Student: The target is Campylobacter F0F1 ATP synthase subunit delta: MENIIARRYAKAIASRADINDFYQNLCILNSAFVLPKFKNIIESNEIKKERKMEFLDSFFDIKNSSFQNFLRLLIENSRLECIPQIVKELERQKDIKKKRF

The starting nanobody, numbered sequentially, is: QVQLVESGGGLVQAGGSLRLSCAASGRTSSINSVGWFRQAPGKEREFVAAILLRLDTLYYADSVKGRFTISRDNAKNTVYLQMNSLKPEDTAVYYCAAQVRFSLQVENEGNYDYWGQGTQVTVSS

This is the structural model for those sequences.
Amino acid sequence: MENIIARRYAKAIASRADINDFYQNLCILNSAFVLPKFKNIIESNEIKKERKMEFLDSFFDIKNSSFQNFLRLLIENSRLECIPQIVKELERQKDIKKKRF
Amino acid sequence: QVQLVESGGGLVQAGGSLRLSCAASGRTSSINSVGWFRQAPGKEREFVAAILLRLDTLYYADSVKGRFTISRDNAKNTVYLQMNSLKPEDTAVYYCAAQVRFSLQVENEGNYDYWGQGTQVTVSS
């Protein structure tokens, strides 16, 4: 289930001209998933969606409105926990492109 | 566009204490972490301590654990390094550094985007 959902998000990102910016930003957030405090905030049903958005947005100095809209989509669909698998899917797709030779 | 100014360095006898301050100005909301590094004459700069500001997660080099404490005051945009039980081996120029791109590799000085000018700490026997 999570793999299918993550692949759908990765496919939507892969069609974008700014895919590298999305990938870099997702990697930043993905790296924080090893911290229990980060996971507790992401997975809490008691934290308002607006608060989750503010928290995640604070990780970035240069704001990217398209990426912010993507985070809002993940928050609205309760899919923030998919970020690690989305990163894996984007990396898999990059590896396929390298092997195209 | 972040500026960092260290203060609180000086001369202290072994066993004594000092508190270093790292005052941040400019676009301080972009800072994800603050680290302290030190460099003794003729040696490579080494990691001392760091704080992940978003999560209040603290890191210490093994050589300073139990003696140094990193803390912050958000209202003042200032990070502190409380140094207790100082040893002559702690003599160095101490630098604070700020990381705008989040990373758990807090000991890697290459991940820090802004650096202060440094403050001298000298611990005499």

Tutor: Every structure and outcome here is a prediction, with no measurement behind it.

Student: The first candidate makes two binder swaps, S30Y in CDR1 and F102L in CDR3. S30 rests against target D61, and F102 against target I28, A32 and F59. What happens?

Tutor: The pair is expected to hurt badly, and no reliable binding pose emerges. Leucine may underfill that hydrophobic patch, or tyrosine may crowd D61. The starting design remains the incumbent.

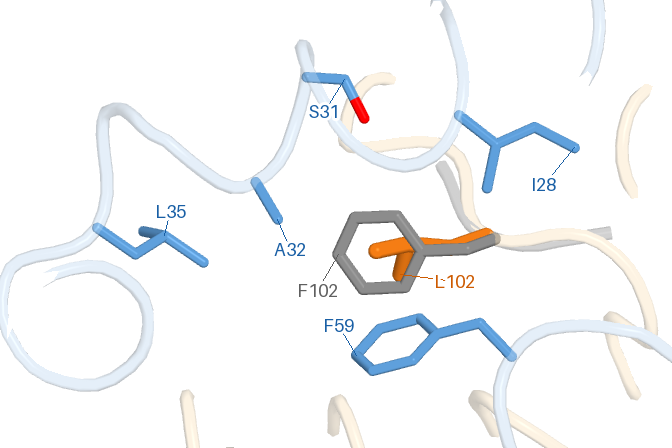
F102L beside target I28, S31, A32, L35 and F59, with the old side chain gray, the new one orange and target residues blue. In every panel, a dashed line is a polar contact in that particular model; the text follows the consensus of the predictions, so the two can differ.

Student: What about binder V34T in CDR1 and T57E in CDR2? Neither old residue has a steady target contact.

Tutor: They are expected to help, so this becomes the incumbent. E57 reaches target L35 and K37, T34 stays out of contact, and binder L55 loses its contact with L35. A negative charge near the lysine is a plausible reason, though neither swap appears alone.

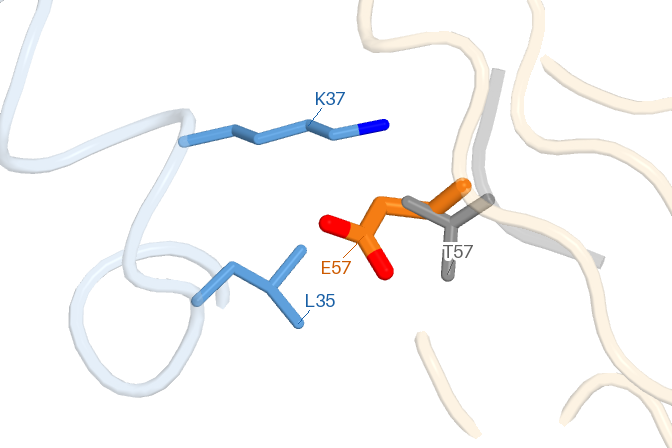
T57E with target L35 and K37.

Student: On that background, how do S30Y and F102D fare? S30 meets target D61, while F102 covers target I28, A32 and F59.

Tutor: They are expected to hurt greatly, leaving the binder's placement uncertain. Burying aspartate's charge among nonpolar side chains is probably costly, although tyrosine may share the blame.

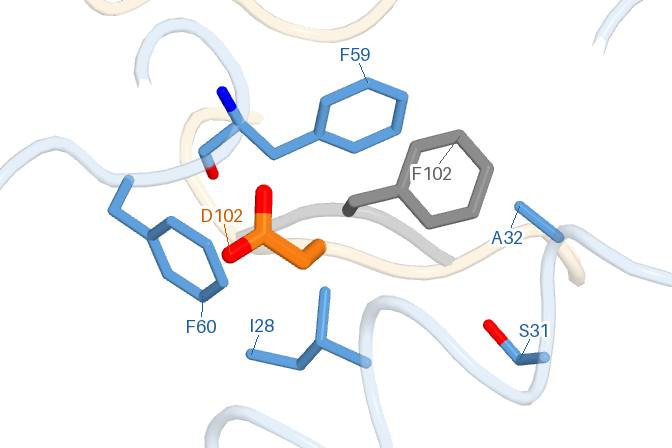
F102D overlaid on the earlier pose, near target I28, S31, A32, F59 and F60.

Student: Consider R27Y with R54S. In CDR1, R27 forms a salt bridge with target D61. In CDR2, R54 lies against target S58 and F59 and hydrogen-bonds to the S58 backbone.

Tutor: This candidate is expected to hurt severely, and no dependable complex is predicted. Tyrosine lacks the charge for a salt bridge, and serine is probably too short to replace R54.

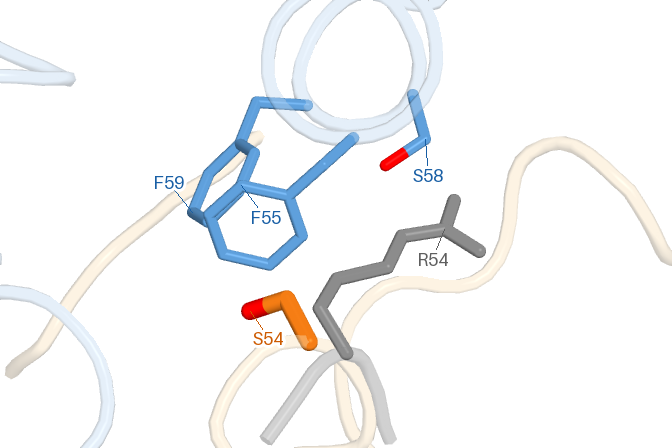
R54S placed on the earlier pose, with target F55, S58 and F59.

Student: And N32V in CDR1 with D56Q in CDR2? N32 hydrogen-bonds to the backbone of target F59, and D56 uses its own backbone to bond with target K37.

Tutor: Together they are expected to hurt a great deal. V32 touches F59 without the hydrogen bond, and Q56 only grazes K37. Binder R54 also loses its S58 backbone bond and its F59 contact. Valine's side chain cannot donate a hydrogen bond, which may loosen this polar network, but D56Q could contribute.

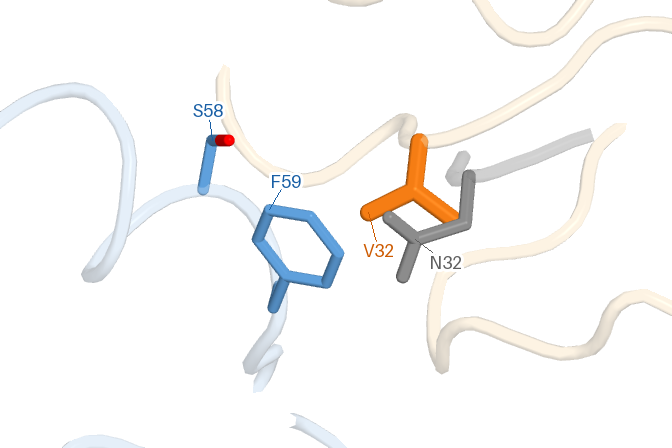
N32V next to target S58 and F59.

Student: Suppose D56Q comes with R101F in CDR3. D56 has that backbone bond to target K37, and R101 leans on target I28.

Tutor: That is expected to hurt sharply, with no trustworthy pose. Removing a negative charge near K37 may matter, or a rigid ring may fit poorly where flexible arginine sits.

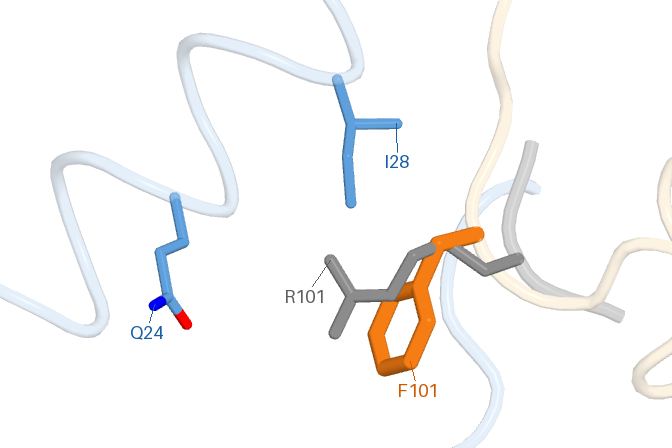
R101F alongside target Q24 and I28.

Student: What of R27Y with R54L? These arginines supply the salt bridge to target D61 and the contacts with target S58 and F59.

Tutor: Replacing them is expected to hurt badly, and the binding position is unresolved. Leucine offers nonpolar bulk but cannot reproduce arginine's hydrogen bond. That loss, the missing salt bridge, or both could be responsible.

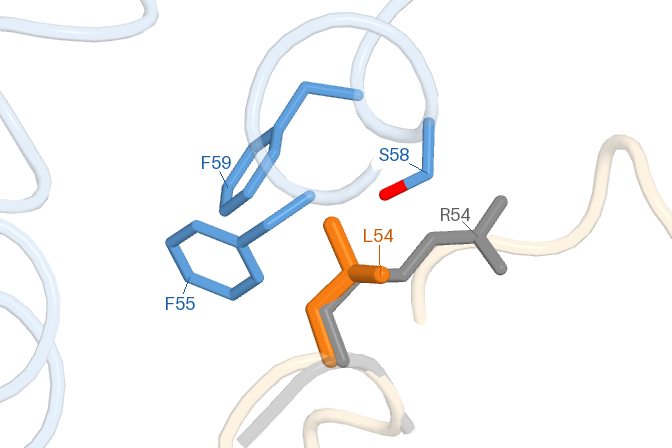
R54L superimposed on the earlier pose, beside target F55, S58 and F59.

Student: Take R54T and Y59R, both in CDR2. R54 engages target S58 and F59, whereas binder Y59 just brushes target L35.

Tutor: This pair is expected to hurt heavily and yields no convincing pose. R27 is intact here, which strengthens the suspicion that R54 matters, although Y59R could carry its own cost.

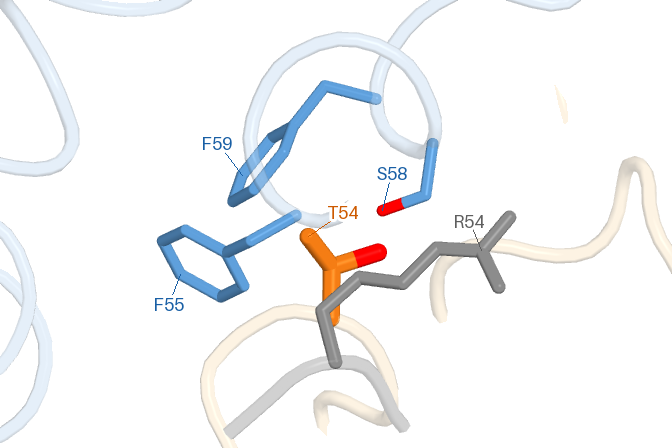
R54T set on the earlier pose, near target F55, S58 and F59.

Student: How about R27Y with F102Y? R27 pairs with target D61, and F102 sits on target I28, A32 and F59.

Tutor: Even with the aromatic ring kept, the swaps are expected to hurt greatly. No clear docking emerges. The added hydroxyl may suit the nonpolar patch poorly, but its effect cannot be separated from losing R27.

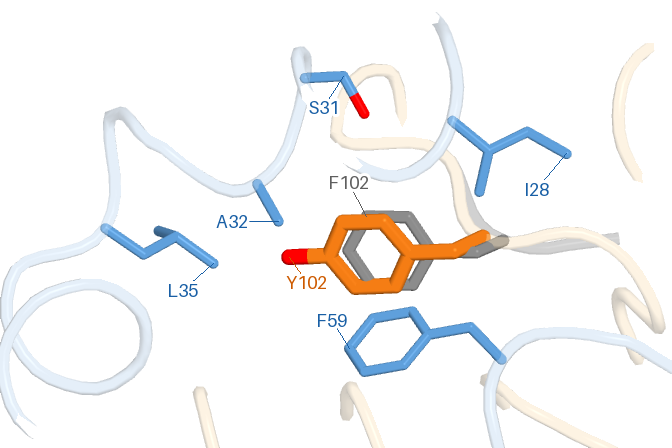
F102Y among target I28, S31, A32, L35 and F59.

Student: What do N32Q and L58P do? N32 bonds to the backbone of target F59, while binder L58 in CDR2 has no lasting target contact.

Tutor: They are expected to help, and both enter the incumbent. Q32 hydrogen-bonds to the backbone of target S58 and lies against F59, although a contact between binder V100 and target D61 disappears. Unlike valine, glutamine keeps the amide and extends its reach, which may explain the gain. P58 makes no steady contact but might stiffen the loop.

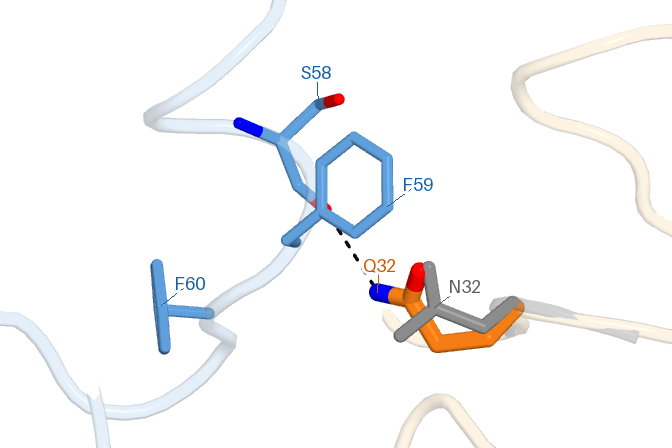
N32Q with target S58, F59 and F60.

Student: Next is R54I with R101E. R54 now bonds to both backbone and side chain of target S58 and touches F59. R101 only skims target Q24 and I28.

Tutor: The combination is expected to hurt severely, with no credible placement. Isoleucine's side chain cannot make those bonds, a likely cost, and the charge reversal at 101 may add to it.

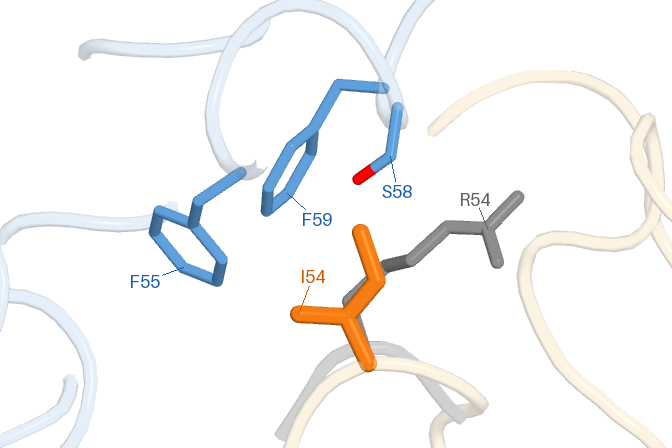
R54I overlaid on the earlier pose, with target F55, S58 and F59.

Student: And L55Q, E57N and F102V? In CDR2, L55 nestles among target L35, K37, F38 and F55, its backbone bonding to K37. E57 now forms a salt bridge with K37, and F102 covers target I28, A32 and F59.

Tutor: These are expected to hurt a great deal, and the complex becomes uncertain. They make one hydrophobic anchor polar, shrink another and remove a charge pair, any of which could be responsible.

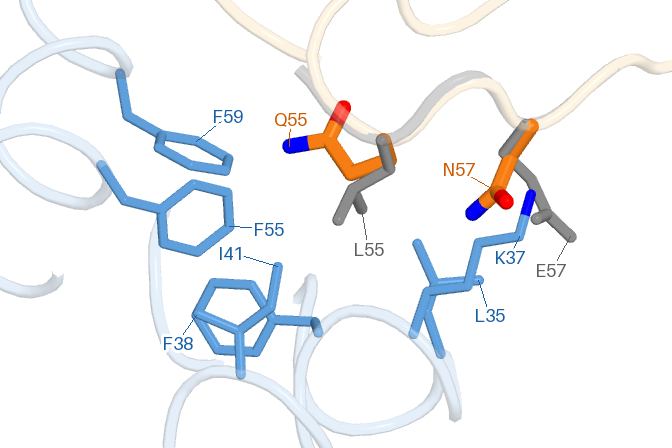
L55Q and E57N laid on the earlier pose, with target L35, K37, F38, I41, F55 and F59.

Student: What about V100L and E107A in CDR3? Neither residue consistently touches the target in the incumbent.

Tutor: They are expected to make little difference, so the incumbent stays. Neither new side chain engages the target. Binder S30 gains a hydrogen bond to target D61, and Q32 gains one to the target F59 backbone, yet these bring no clear benefit.

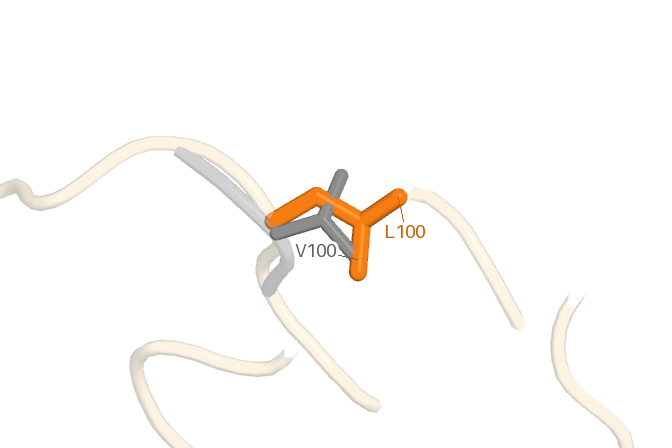
V100L, with no target residue near enough to draw.

Student: Suppose E107A comes with N111L and D113N. All are CDR3 positions without steady target contacts.

Tutor: This set is expected to help and is carried forward as the incumbent. The new residues also lack steady contacts, so the interface doesn't explain the gain. Removing two negative charges or altering the loop's preferred shape might play a part.

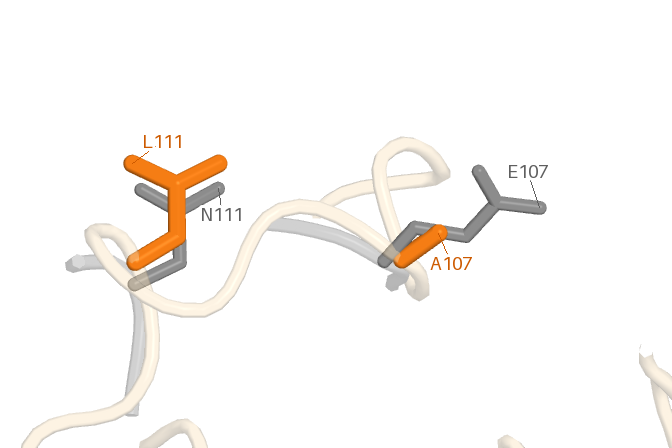
E107A and N111L, with no target residue close enough to show.

Student: How do S30I and L104Y fare? S30 touches target D61, and L104 in CDR3 touches target L35.

Tutor: They are expected to hurt. I30 still meets D61, and Y104 spans target V34 and L35, so wider contact is no guarantee of improvement. A nonpolar isoleucine beside the aspartate may be unfavorable, or tyrosine may fit less well than leucine.

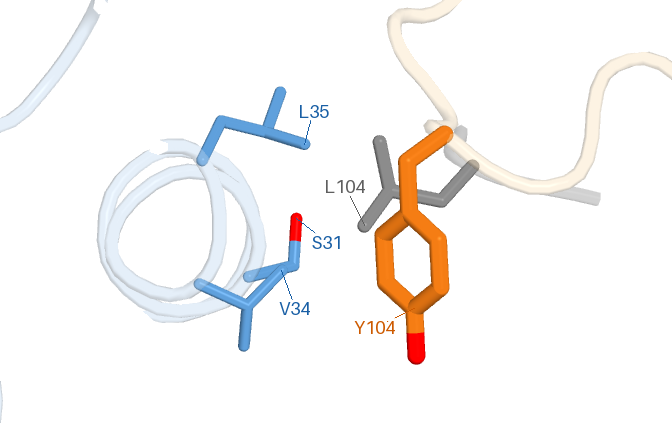
L104Y beside target S31, V34 and L35.

Student: And Y59T with R101Y? Binder Y59 lightly touches target L35, and R101 rests on target I28.

Tutor: This candidate is expected to hurt. Neither replacement keeps a steady target contact, suggesting that at least one of these peripheral interactions is useful.

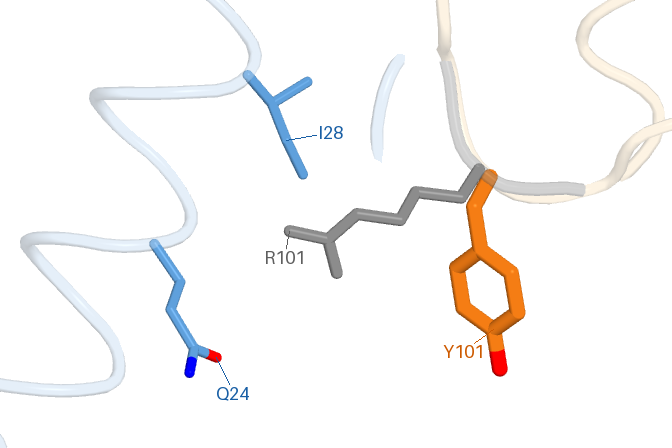
R101Y near target Q24 and I28.

Student: Consider S30Y, D56V and F102H. S30 meets target D61, the D56 backbone bonds to target K37, and F102 lies on target I28, A32 and F59.

Tutor: The trio is expected to hurt badly, without a reliable pose. Histidine is smaller and more polar than phenylalanine and probably suits the patch less well, though the other swaps cloud the cause.

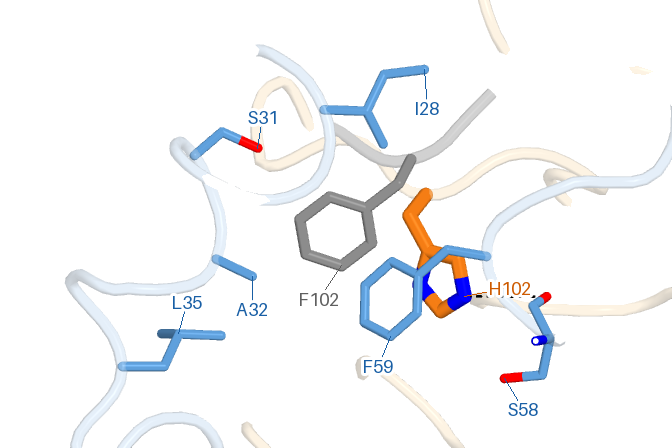
F102H with target I28, S31, A32, L35, S58 and F59.

Student: What about R54S, F102I and L104S? R54 holds target S58 and F59, F102 covers target I28, A32 and F59, and L104 meets target L35.

Tutor: They are expected to hurt greatly, and no firm binding position is found. Shortening all three probably sacrifices both a hydrogen bond and hydrophobic coverage.

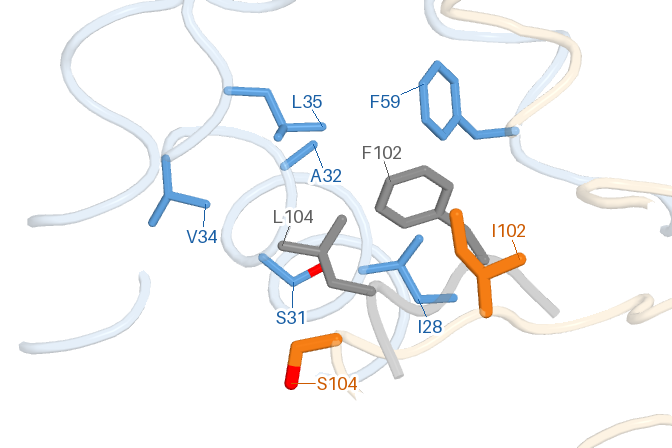
F102I and L104S superimposed on the earlier pose, with target I28, S31, A32, V34, L35 and F59.

Student: Which design comes out best overall?

Tutor: The incumbent carrying V34T, T57E, N32Q, L58P, E107A, N111L and D113N. Relative to the start, these swaps together are expected to help greatly, and the interface is predicted with confidence.

Its sequence is: QVQLVESGGGLVQAGGSLRLSCAASGRTSSIQSTGWFRQAPGKEREFVAAILLRLDEPYYADSVKGRFTISRDNAKNTVYLQMNSLKPEDTAVYYCAAQVRFSLQVANEGLYNYWGQGTQVTVSS

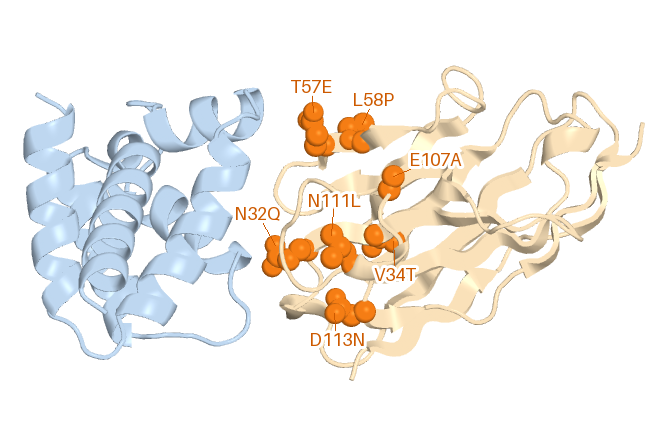
The whole final complex, with the target pale blue, the binder pale orange and side chains that differ from the start as orange spheres.

Student: So what does this target want from a binder?

Tutor: The predictions favor hydrophobic side chains on its largely helical face: binder F102 on target I28, A32 and F59, binder L55 among target L35, K37, F38 and F55, and binder L104 on target L35. Around these, they favor complementary charges, with binder R27 opposite target D61 and binder E57 opposite target K37, which also bonds to the binder's D56 backbone. Long hydrogen-bond donors, binder Q32 and R54, suit the target backbone around S58 and F59, while binder R101 covers target I28 at the edge.

They disfavor candidates that replace F102, remove R27 or R54, lose the amide at binder position 32, replace D56, or put bulk at binder position 30. Those swaps always come in combinations, so individual blame remains an inference. The predicted gains come from keeping the hydrophobic anchors and arginines while adjusting nearby polar residues and loop positions outside the interface.